# Nanobody design against a Variovorax response regulator

The target was a response regulator from an unclassified Variovorax, possibly a single domain of it: MNRATFVVEDIQVIRDELMPSMVELANARLVGFADNEADAVDWFHDHANVWDDAVIDLFYPHGTGLGVLAALVGRSFDQRAIVLTNYCTESMRARCSALGADAIFDKSTQLDGFFAYLRRTVR

The starting nanobody, numbered sequentially along its chain: QVQLQESGGGLVQPGGSLRLSCSASGSTSSISLAGWYRQALGKQRELVANINEQGGTRYIDSVKGRFTISRDNAKNMVYLQMNSLKPEDTAVYFCNAIDVRDILSPDGGLYWGQGTQVTVSS

This is the structural model for those sequences.
């Protein structure tokens, strides 16, 4: 079954490459995207039970992906919060983990791992 | 910068209740996630529960149904109501706060209290 996937990424060029690749390489079913923290948080609030995976970049002009992660703390067991970002320092990994991220991947070095993780249909 | 201070720990019999309180001071309007961790003697610190700005909560399985986390943003307080306490709940309990907007501080937006002892003895 294709997992319903919502993407939070502020850069359109990245979205235009990433989102088709998620469909093609990981069988994701895209249900939407947001390009800022506030819109992402609002979407998750209004759609609490219609998504399976959230793919979250960490930095936007206004807001952060860390704020999106914090908003997802109350999600169901079956819902995954997945960080995909260029800023995967050890400190940032620890912060994402403390905020309840299920996985974190570096966009530049770990895309294959990200797609493999996203393809898994069981946590 | 945020400072956290716990209170409410103590000695209690099995089956009893305690309410832990965490008072936050400093730049408290920016706390995105608050929670409680615990560390038993000889063990690693583990999450107990956390709560976000919107009231979303997460609990570990061993405390689900017995413990309730809540926050009062007007008072900058976070609470952990602990009911049906068991000897295995004995630990030092730490309040934790995360400010996702304070990424440049030396602490990286991650703040801890000093801890409060909870002892459940038969």
């Amino acid at each position: 079954m294709n997992r319903a996937t919502f993407v939070v990424e502020d850069i359109q060029v990245i979205r235009d490459e990433l989102m088709p690749s998620m469909v093609e390489l990981a069988n994701a079913r895209l249900v939407g995207f947001a390009d800022n923290e506030a819109d992402a948080v609002d979407w998750f609030h209004d759609h609490a039970n219609v998504w399976d995976d959230a793919v979250i970049d960490l930095f936007y002009p206004h807001g952060t992906g860390l704020g999106v992660l914090a908003a997802l703390v109350g999600r169901s067991f079956d819902q995954r919060a997945i960080v995909l970002t260029n800023y995967c320092t050890e400190s940032m990994r620890a912060r994402c983990s403390a905020l309840g991220a299920d996985a974190i991947f570096d966009k530049s070095t770990q895309l294959d791992g990200f797609f493999a993780y996203l393809r898994r249909t069981v946590r | 910068q945020v400072q956290l201070q716990e209170s409410g720990g103590g000695l209690v019999q099995p089956g009893g209740s305690l309410r832990l309180s965490c008072s936050a001071s400093g730049s408290t309007s920016s706390i995105s996630l608050a929670g409680w961790y615990r560390q038993a003697l000889g063990k690693q610190r583990e999450l107990v529960a956390n709560i976000n700005e919107q009231g979303g909560t997460r609990y570990i399985d061993s405390v689900k149904g017995r413990f309730t986390i809540s926050r009062d943003n007007a008072k900058n307080m976070v609470y952990l109501q602990m009911n049906s306490l068991k000897p295995e709940d004995t630990a030092v309990y730490f309040c934790n706060a995360i400010d996702v907007r304070d990424i440049l501080s030396p602490d990286g937006g991650l703040y801890w209290g000093q801890g409060t002892q909870v002892t459940v003895s038969s």

All structures and effects described here were computed, and none was confirmed by experiment.

## Variant 1

The first replacement, I103->Q, changed a CDR3 isoleucine that only grazed target F59, L66 and R95. Predicted affinity increased, and this variant became the working design. The glutamine made no steady contact, but binder R101 gained a salt bridge to target E37, so the benefit may have been indirect.

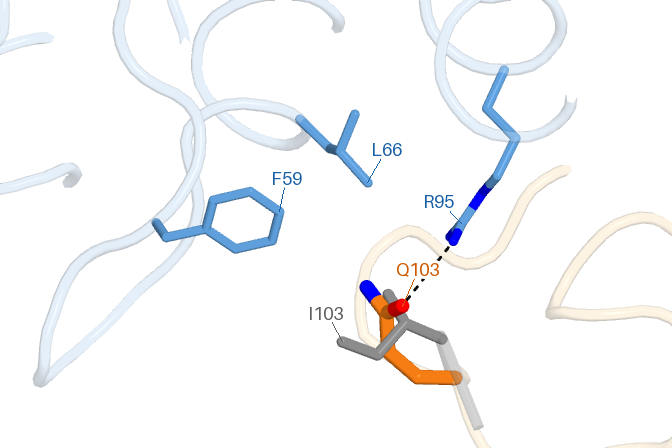
I103->Q near target F59, L66 and R95, with the old side chain gray, the new one orange and target residues blue. Each close-up shows one of several predicted models, with close polar atoms joined by dashes; only those that persist from model to model count as bonds in the text.

## Variant 2

L33->I altered a CDR1 leucine resting on target V73 and L99. Predicted affinity decreased sharply. The isoleucine kept both partners and added target A70, while binder Y37, R58 and P106 also gained contacts. These additions did not explain the loss.

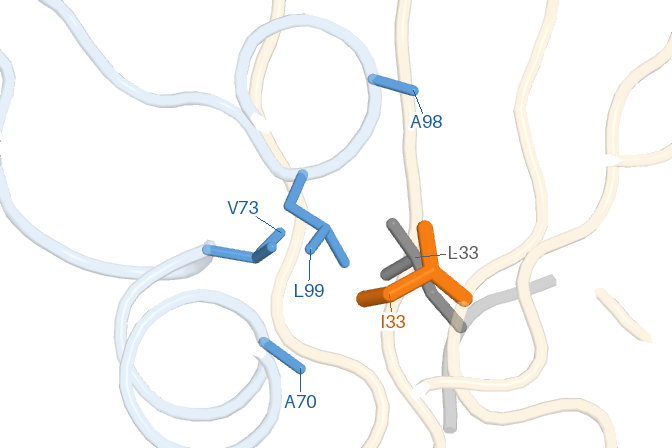
L33->I beside target A70, V73, A98 and L99.

## Variant 3

R58->F in CDR2 was paired with V100->Q in CDR3. The arginine had touched target G100 and hydrogen-bonded to its backbone, close to the like charge of target R75. The valine had packed against target L66 and L99.

Predicted affinity decreased greatly, and no reliable complex emerged. Either losing the hydrogen bond or placing a polar amide against leucines could have been responsible.

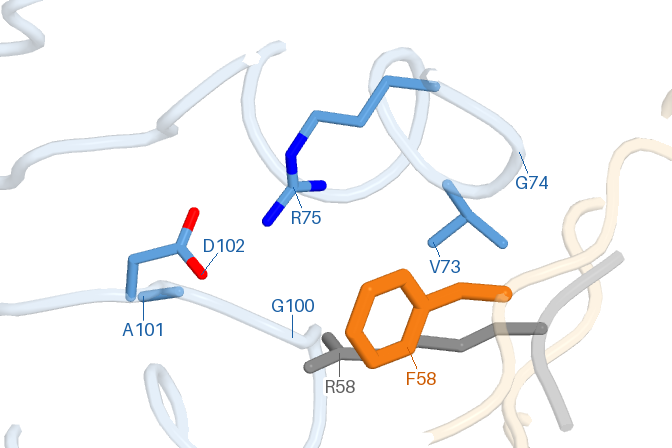
R58->F with target V73, R75, G100 and D102.

## Variant 4

R58->Y changed the same arginine beside target R75 and G100, while D102->W replaced a CDR3 aspartate that brushed target R95. A large decrease in predicted affinity followed. The binding arrangement became uncertain, and the effects of the two aromatic rings could not be separated.

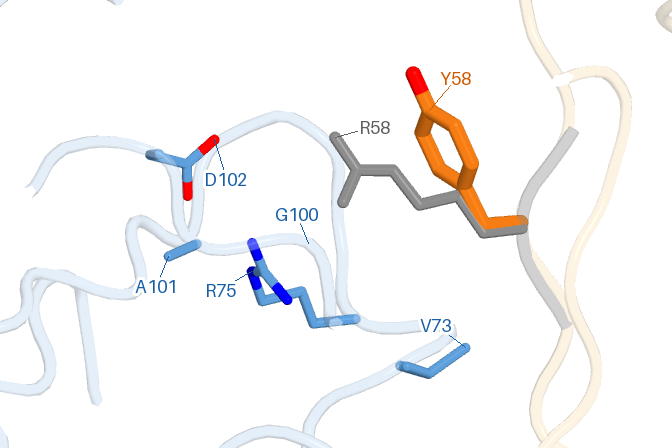
R58->Y with target V73, R75, G100 and D102.

## Variant 5

T57->K replaced a CDR2 threonine in faint contact with target V73 and G74, and V100->I enlarged the valine on target L66 and L99. Predicted affinity decreased steeply, with no dependable placement of the nanobody. Added charge near target R75 or crowding at the leucines were possible causes.

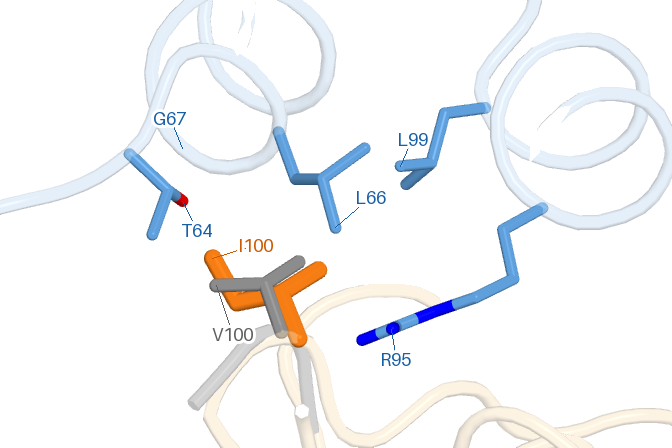
V100->I near target L66, G67, R95 and L99.

## Variant 6

V100->A shortened the side chain lying against target L66 and L99. This decreased predicted affinity. Alanine reached only L66, and the lost hydrophobic packing apparently outweighed new hydrogen bonds from binder N52 to the backbone of target A71 and V73. Binder R58 also no longer lay near target R75.

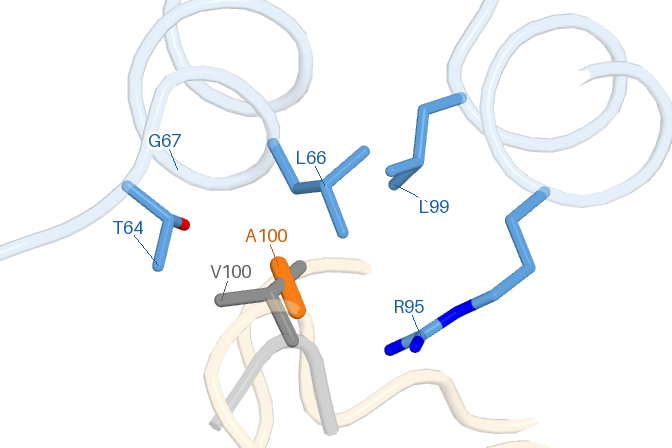
V100->A near target L66, G67, R95 and L99.

## Variant 7

In CDR1, S32->Y replaced a serine that lightly touched target A70. The decrease in predicted affinity was large, and the complex could not be modelled with confidence. A position this close to the target helix may have lacked room for a ring.

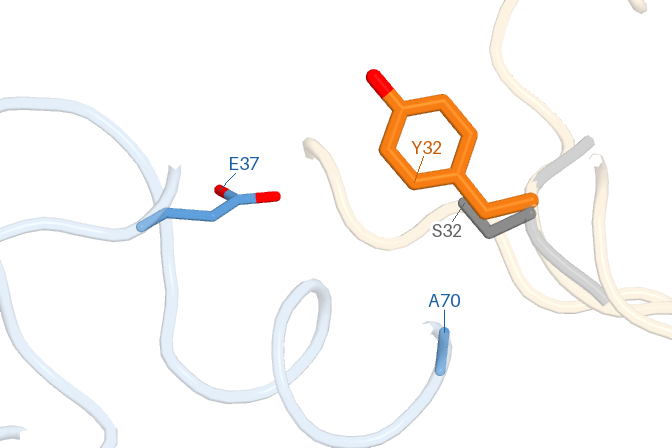
S32->Y with target E37 and A70.

## Variant 8

L33->V and I98->V each removed a carbon. The CDR1 leucine had contacted target V73 and L99, and the CDR3 isoleucine target A98 and L99. Predicted affinity increased greatly, making this the working design.

Both valines kept those partners, and V33 added target A70. Binder R58 now packed against target V73 and R75, and binder L110 against target A94. Smaller side chains may have let the surfaces settle closer together, though neither replacement could be credited alone.

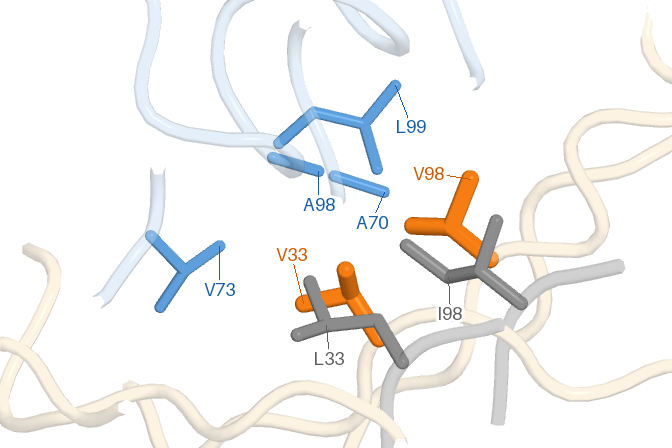
L33->V and I98->V against target A70, V73, A98 and L99.

## Variant 9

V100->T exchanged a methyl for a hydroxyl in the residue touching target L66 and L99. Predicted affinity decreased. Threonine kept both contacts and also reached target G67, so the likely cost was a polar group on a hydrophobic surface.

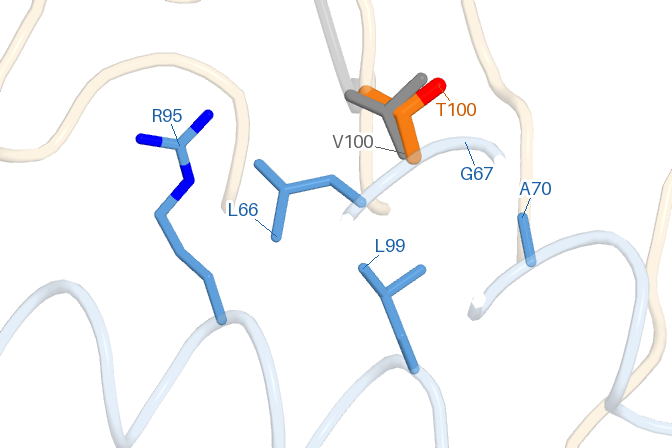
V100->T among target L66, G67, A70 and L99.

## Variant 10

V33->P replaced the valine on target A70, V73 and L99, and I51->P a CDR2 residue that skimmed target V73. Predicted affinity decreased markedly, and no trustworthy pose remained. Proline restricts the backbone and lacks an amide hydrogen, so either replacement might have distorted the binding surface.

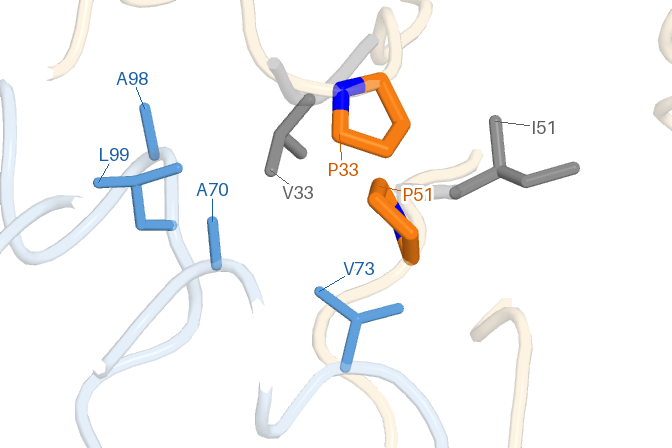
V33->P and I51->P near target A70, V73, A98 and L99.

## Variant 11

P106->Y changed a CDR3 proline with no lasting target contact. Predicted affinity stayed about level, and the working design was retained. Tyrosine found no steady partner either, suggesting that this position lay outside the interface.

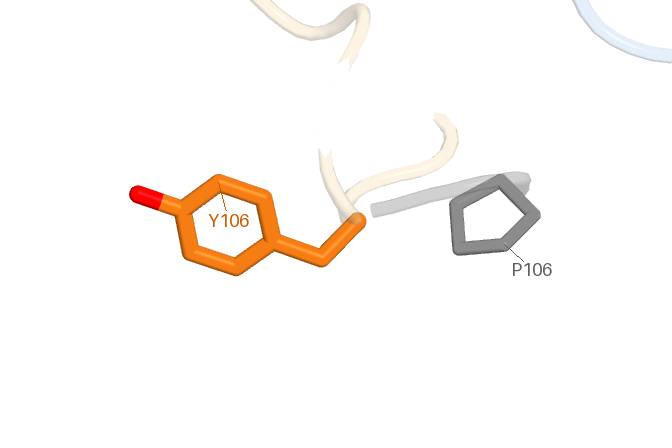
P106->Y, with the old binder overlaid on the new pose and no target residue close enough to draw.

## Variant 12

N50->L and N52->V made two CDR2 asparagines hydrophobic. N50 had marginal contact with target V73, A98, L99 and G100, while N52 packed against target V73 and hydrogen-bonded to the backbone of target A70. Together they greatly decreased predicted affinity.

L50 packed against target V73, A98 and L99, and binder R58 gained a salt bridge to target D102. However, V52 touched V73 without making the hydrogen bond, and binder V33 lost contact with V73. Those losses plausibly outweighed the gains.

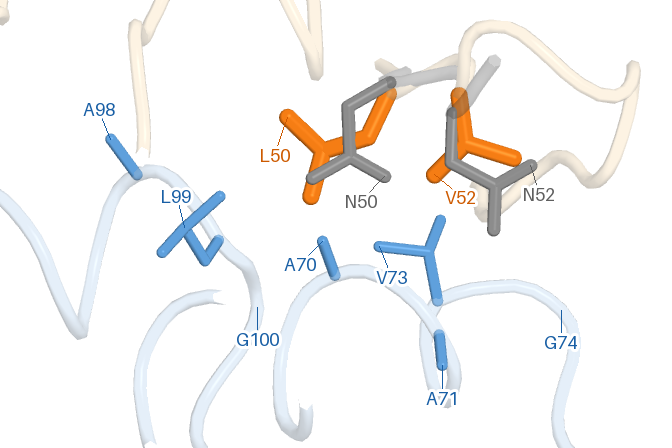
N50->L and N52->V with target A70, V73, A98 and L99.

## Variant 13

V33->I enlarged the valine on target A70, V73 and L99, while R101->Y replaced the CDR3 arginine that formed a salt bridge with target E37. Predicted affinity decreased substantially.

Y101 hydrogen-bonded to target E37 and packed against it and target T64, and the backbone of binder V100 gained a hydrogen bond to target R95. Yet I33 missed target A70, and binder V98 lost target A98. Variant 2 cast suspicion on the isoleucine, although the missing salt bridge may also have mattered.

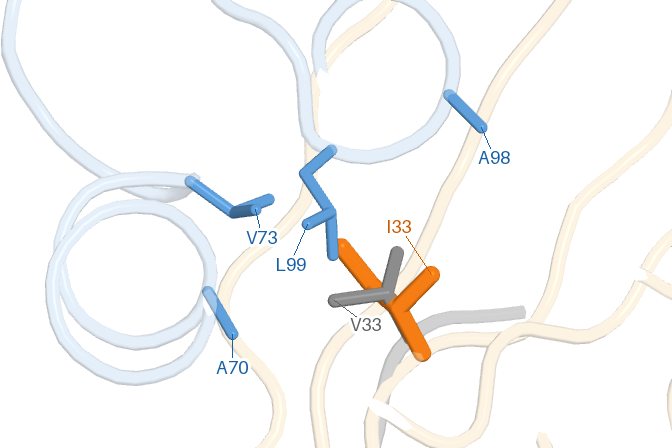
V33->I beside target A70, V73, A98 and L99.

## Variant 14

V33->P was tested alone, again replacing the valine on target A70, V73 and L99. The result was a large decrease in predicted affinity. Proline kept V73 and L99 but lost A70, and binder V98 lost target A98. Despite a new salt bridge between binder R58 and target D102, the hydrophobic surfaces probably fitted less well.

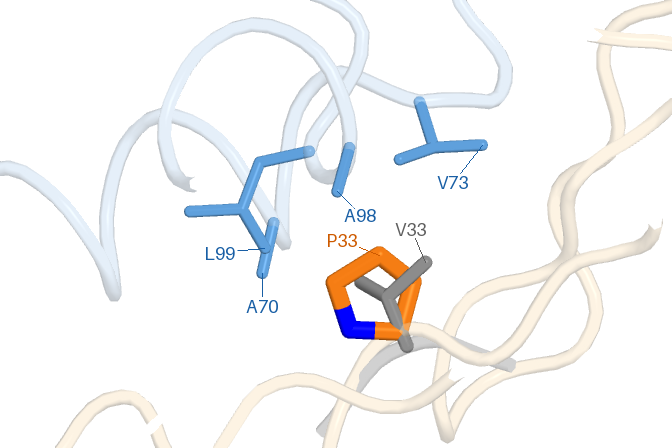
V33->P beside target A70, V73, A98 and L99.

## Variant 15

N50->L by itself replaced the asparagine loosely adjoining target V73, A98, L99 and G100. Predicted affinity increased, and the leucine entered the working design. Its contacts remained just as light and did not explain the gain, though leucine may have better suited the nonpolar surroundings. The comparison implicated N52->V in the loss seen in variant 12.

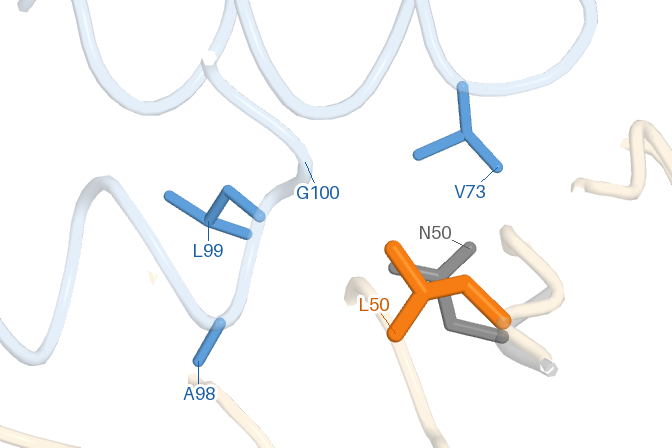
N50->L near target V73, A98, L99 and G100.

## Variant 16

R58->E reversed the charge of an arginine that packed against target V73 and R75 and hydrogen-bonded to the R75 backbone, despite their like charges. Predicted affinity decreased.

Glutamate formed a salt bridge with target R75, packed against target V73 and G74, and hydrogen-bonded to the G74 backbone. Binder N52 also gained a bond to the backbone of target V73. Arginine's packing and backbone bond at R75 may have been worth more than an exposed ion pair.

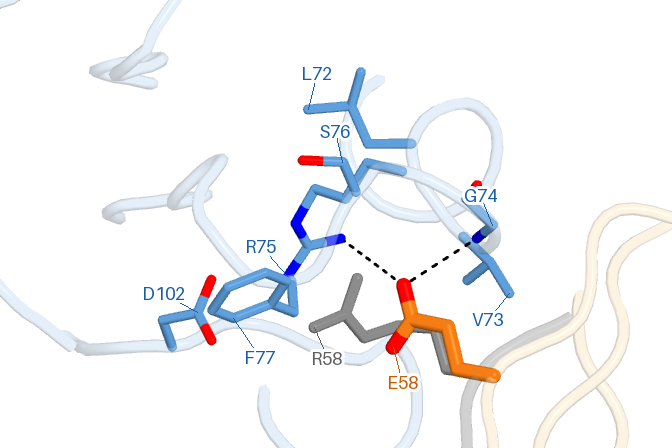
R58->E with target V73, G74, R75 and D102.

## What the predictions favored

The best design was variant 15, which carried L33->V, N50->L, I98->V and I103->Q. It had a confidently modelled interface and much higher predicted affinity than the start.

Its sequence: QVQLQESGGGLVQPGGSLRLSCSASGSTSSISVAGWYRQALGKQRELVALINEQGGTRYIDSVKGRFTISRDNAKNMVYLQMNSLKPEDTAVYFCNAVDVRDQLSPDGGLYWGQGTQVTVSS

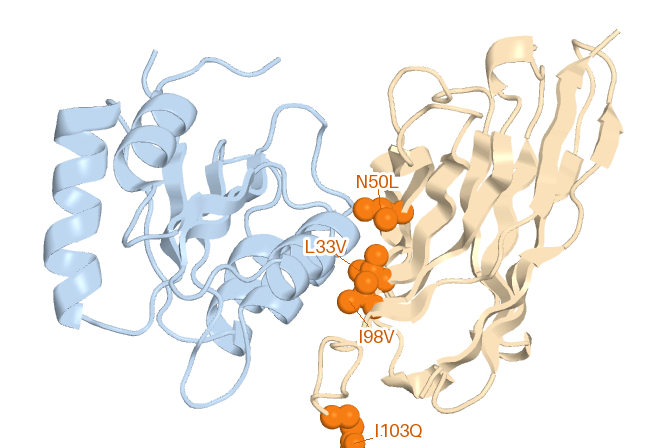
The final complex, with the target pale blue, the binder pale orange and side chains differing from the start as orange spheres.

The predictions favored compact hydrophobic side chains against the target's helices: V33 on target A70, V73 and L99, V98 on target A98 and L99, and V100 on target L66, G67 and L99. Binder L110 extended this packing to target A94 and R95. Leucine was preferred to asparagine at binder position 50, and glutamine to isoleucine at the peripheral position 103.

Around this core, the predictions favored keeping hydrogen bonds to the target's backbone, from binder N52 to A70, R58 to R75 and G108 to R95. They argued against isoleucine or proline at binder position 33, alanine or threonine at 100, tyrosine at 32, valine at 52 and glutamate at 58. Close fit appeared to matter more than extra contacts or simple charge matching.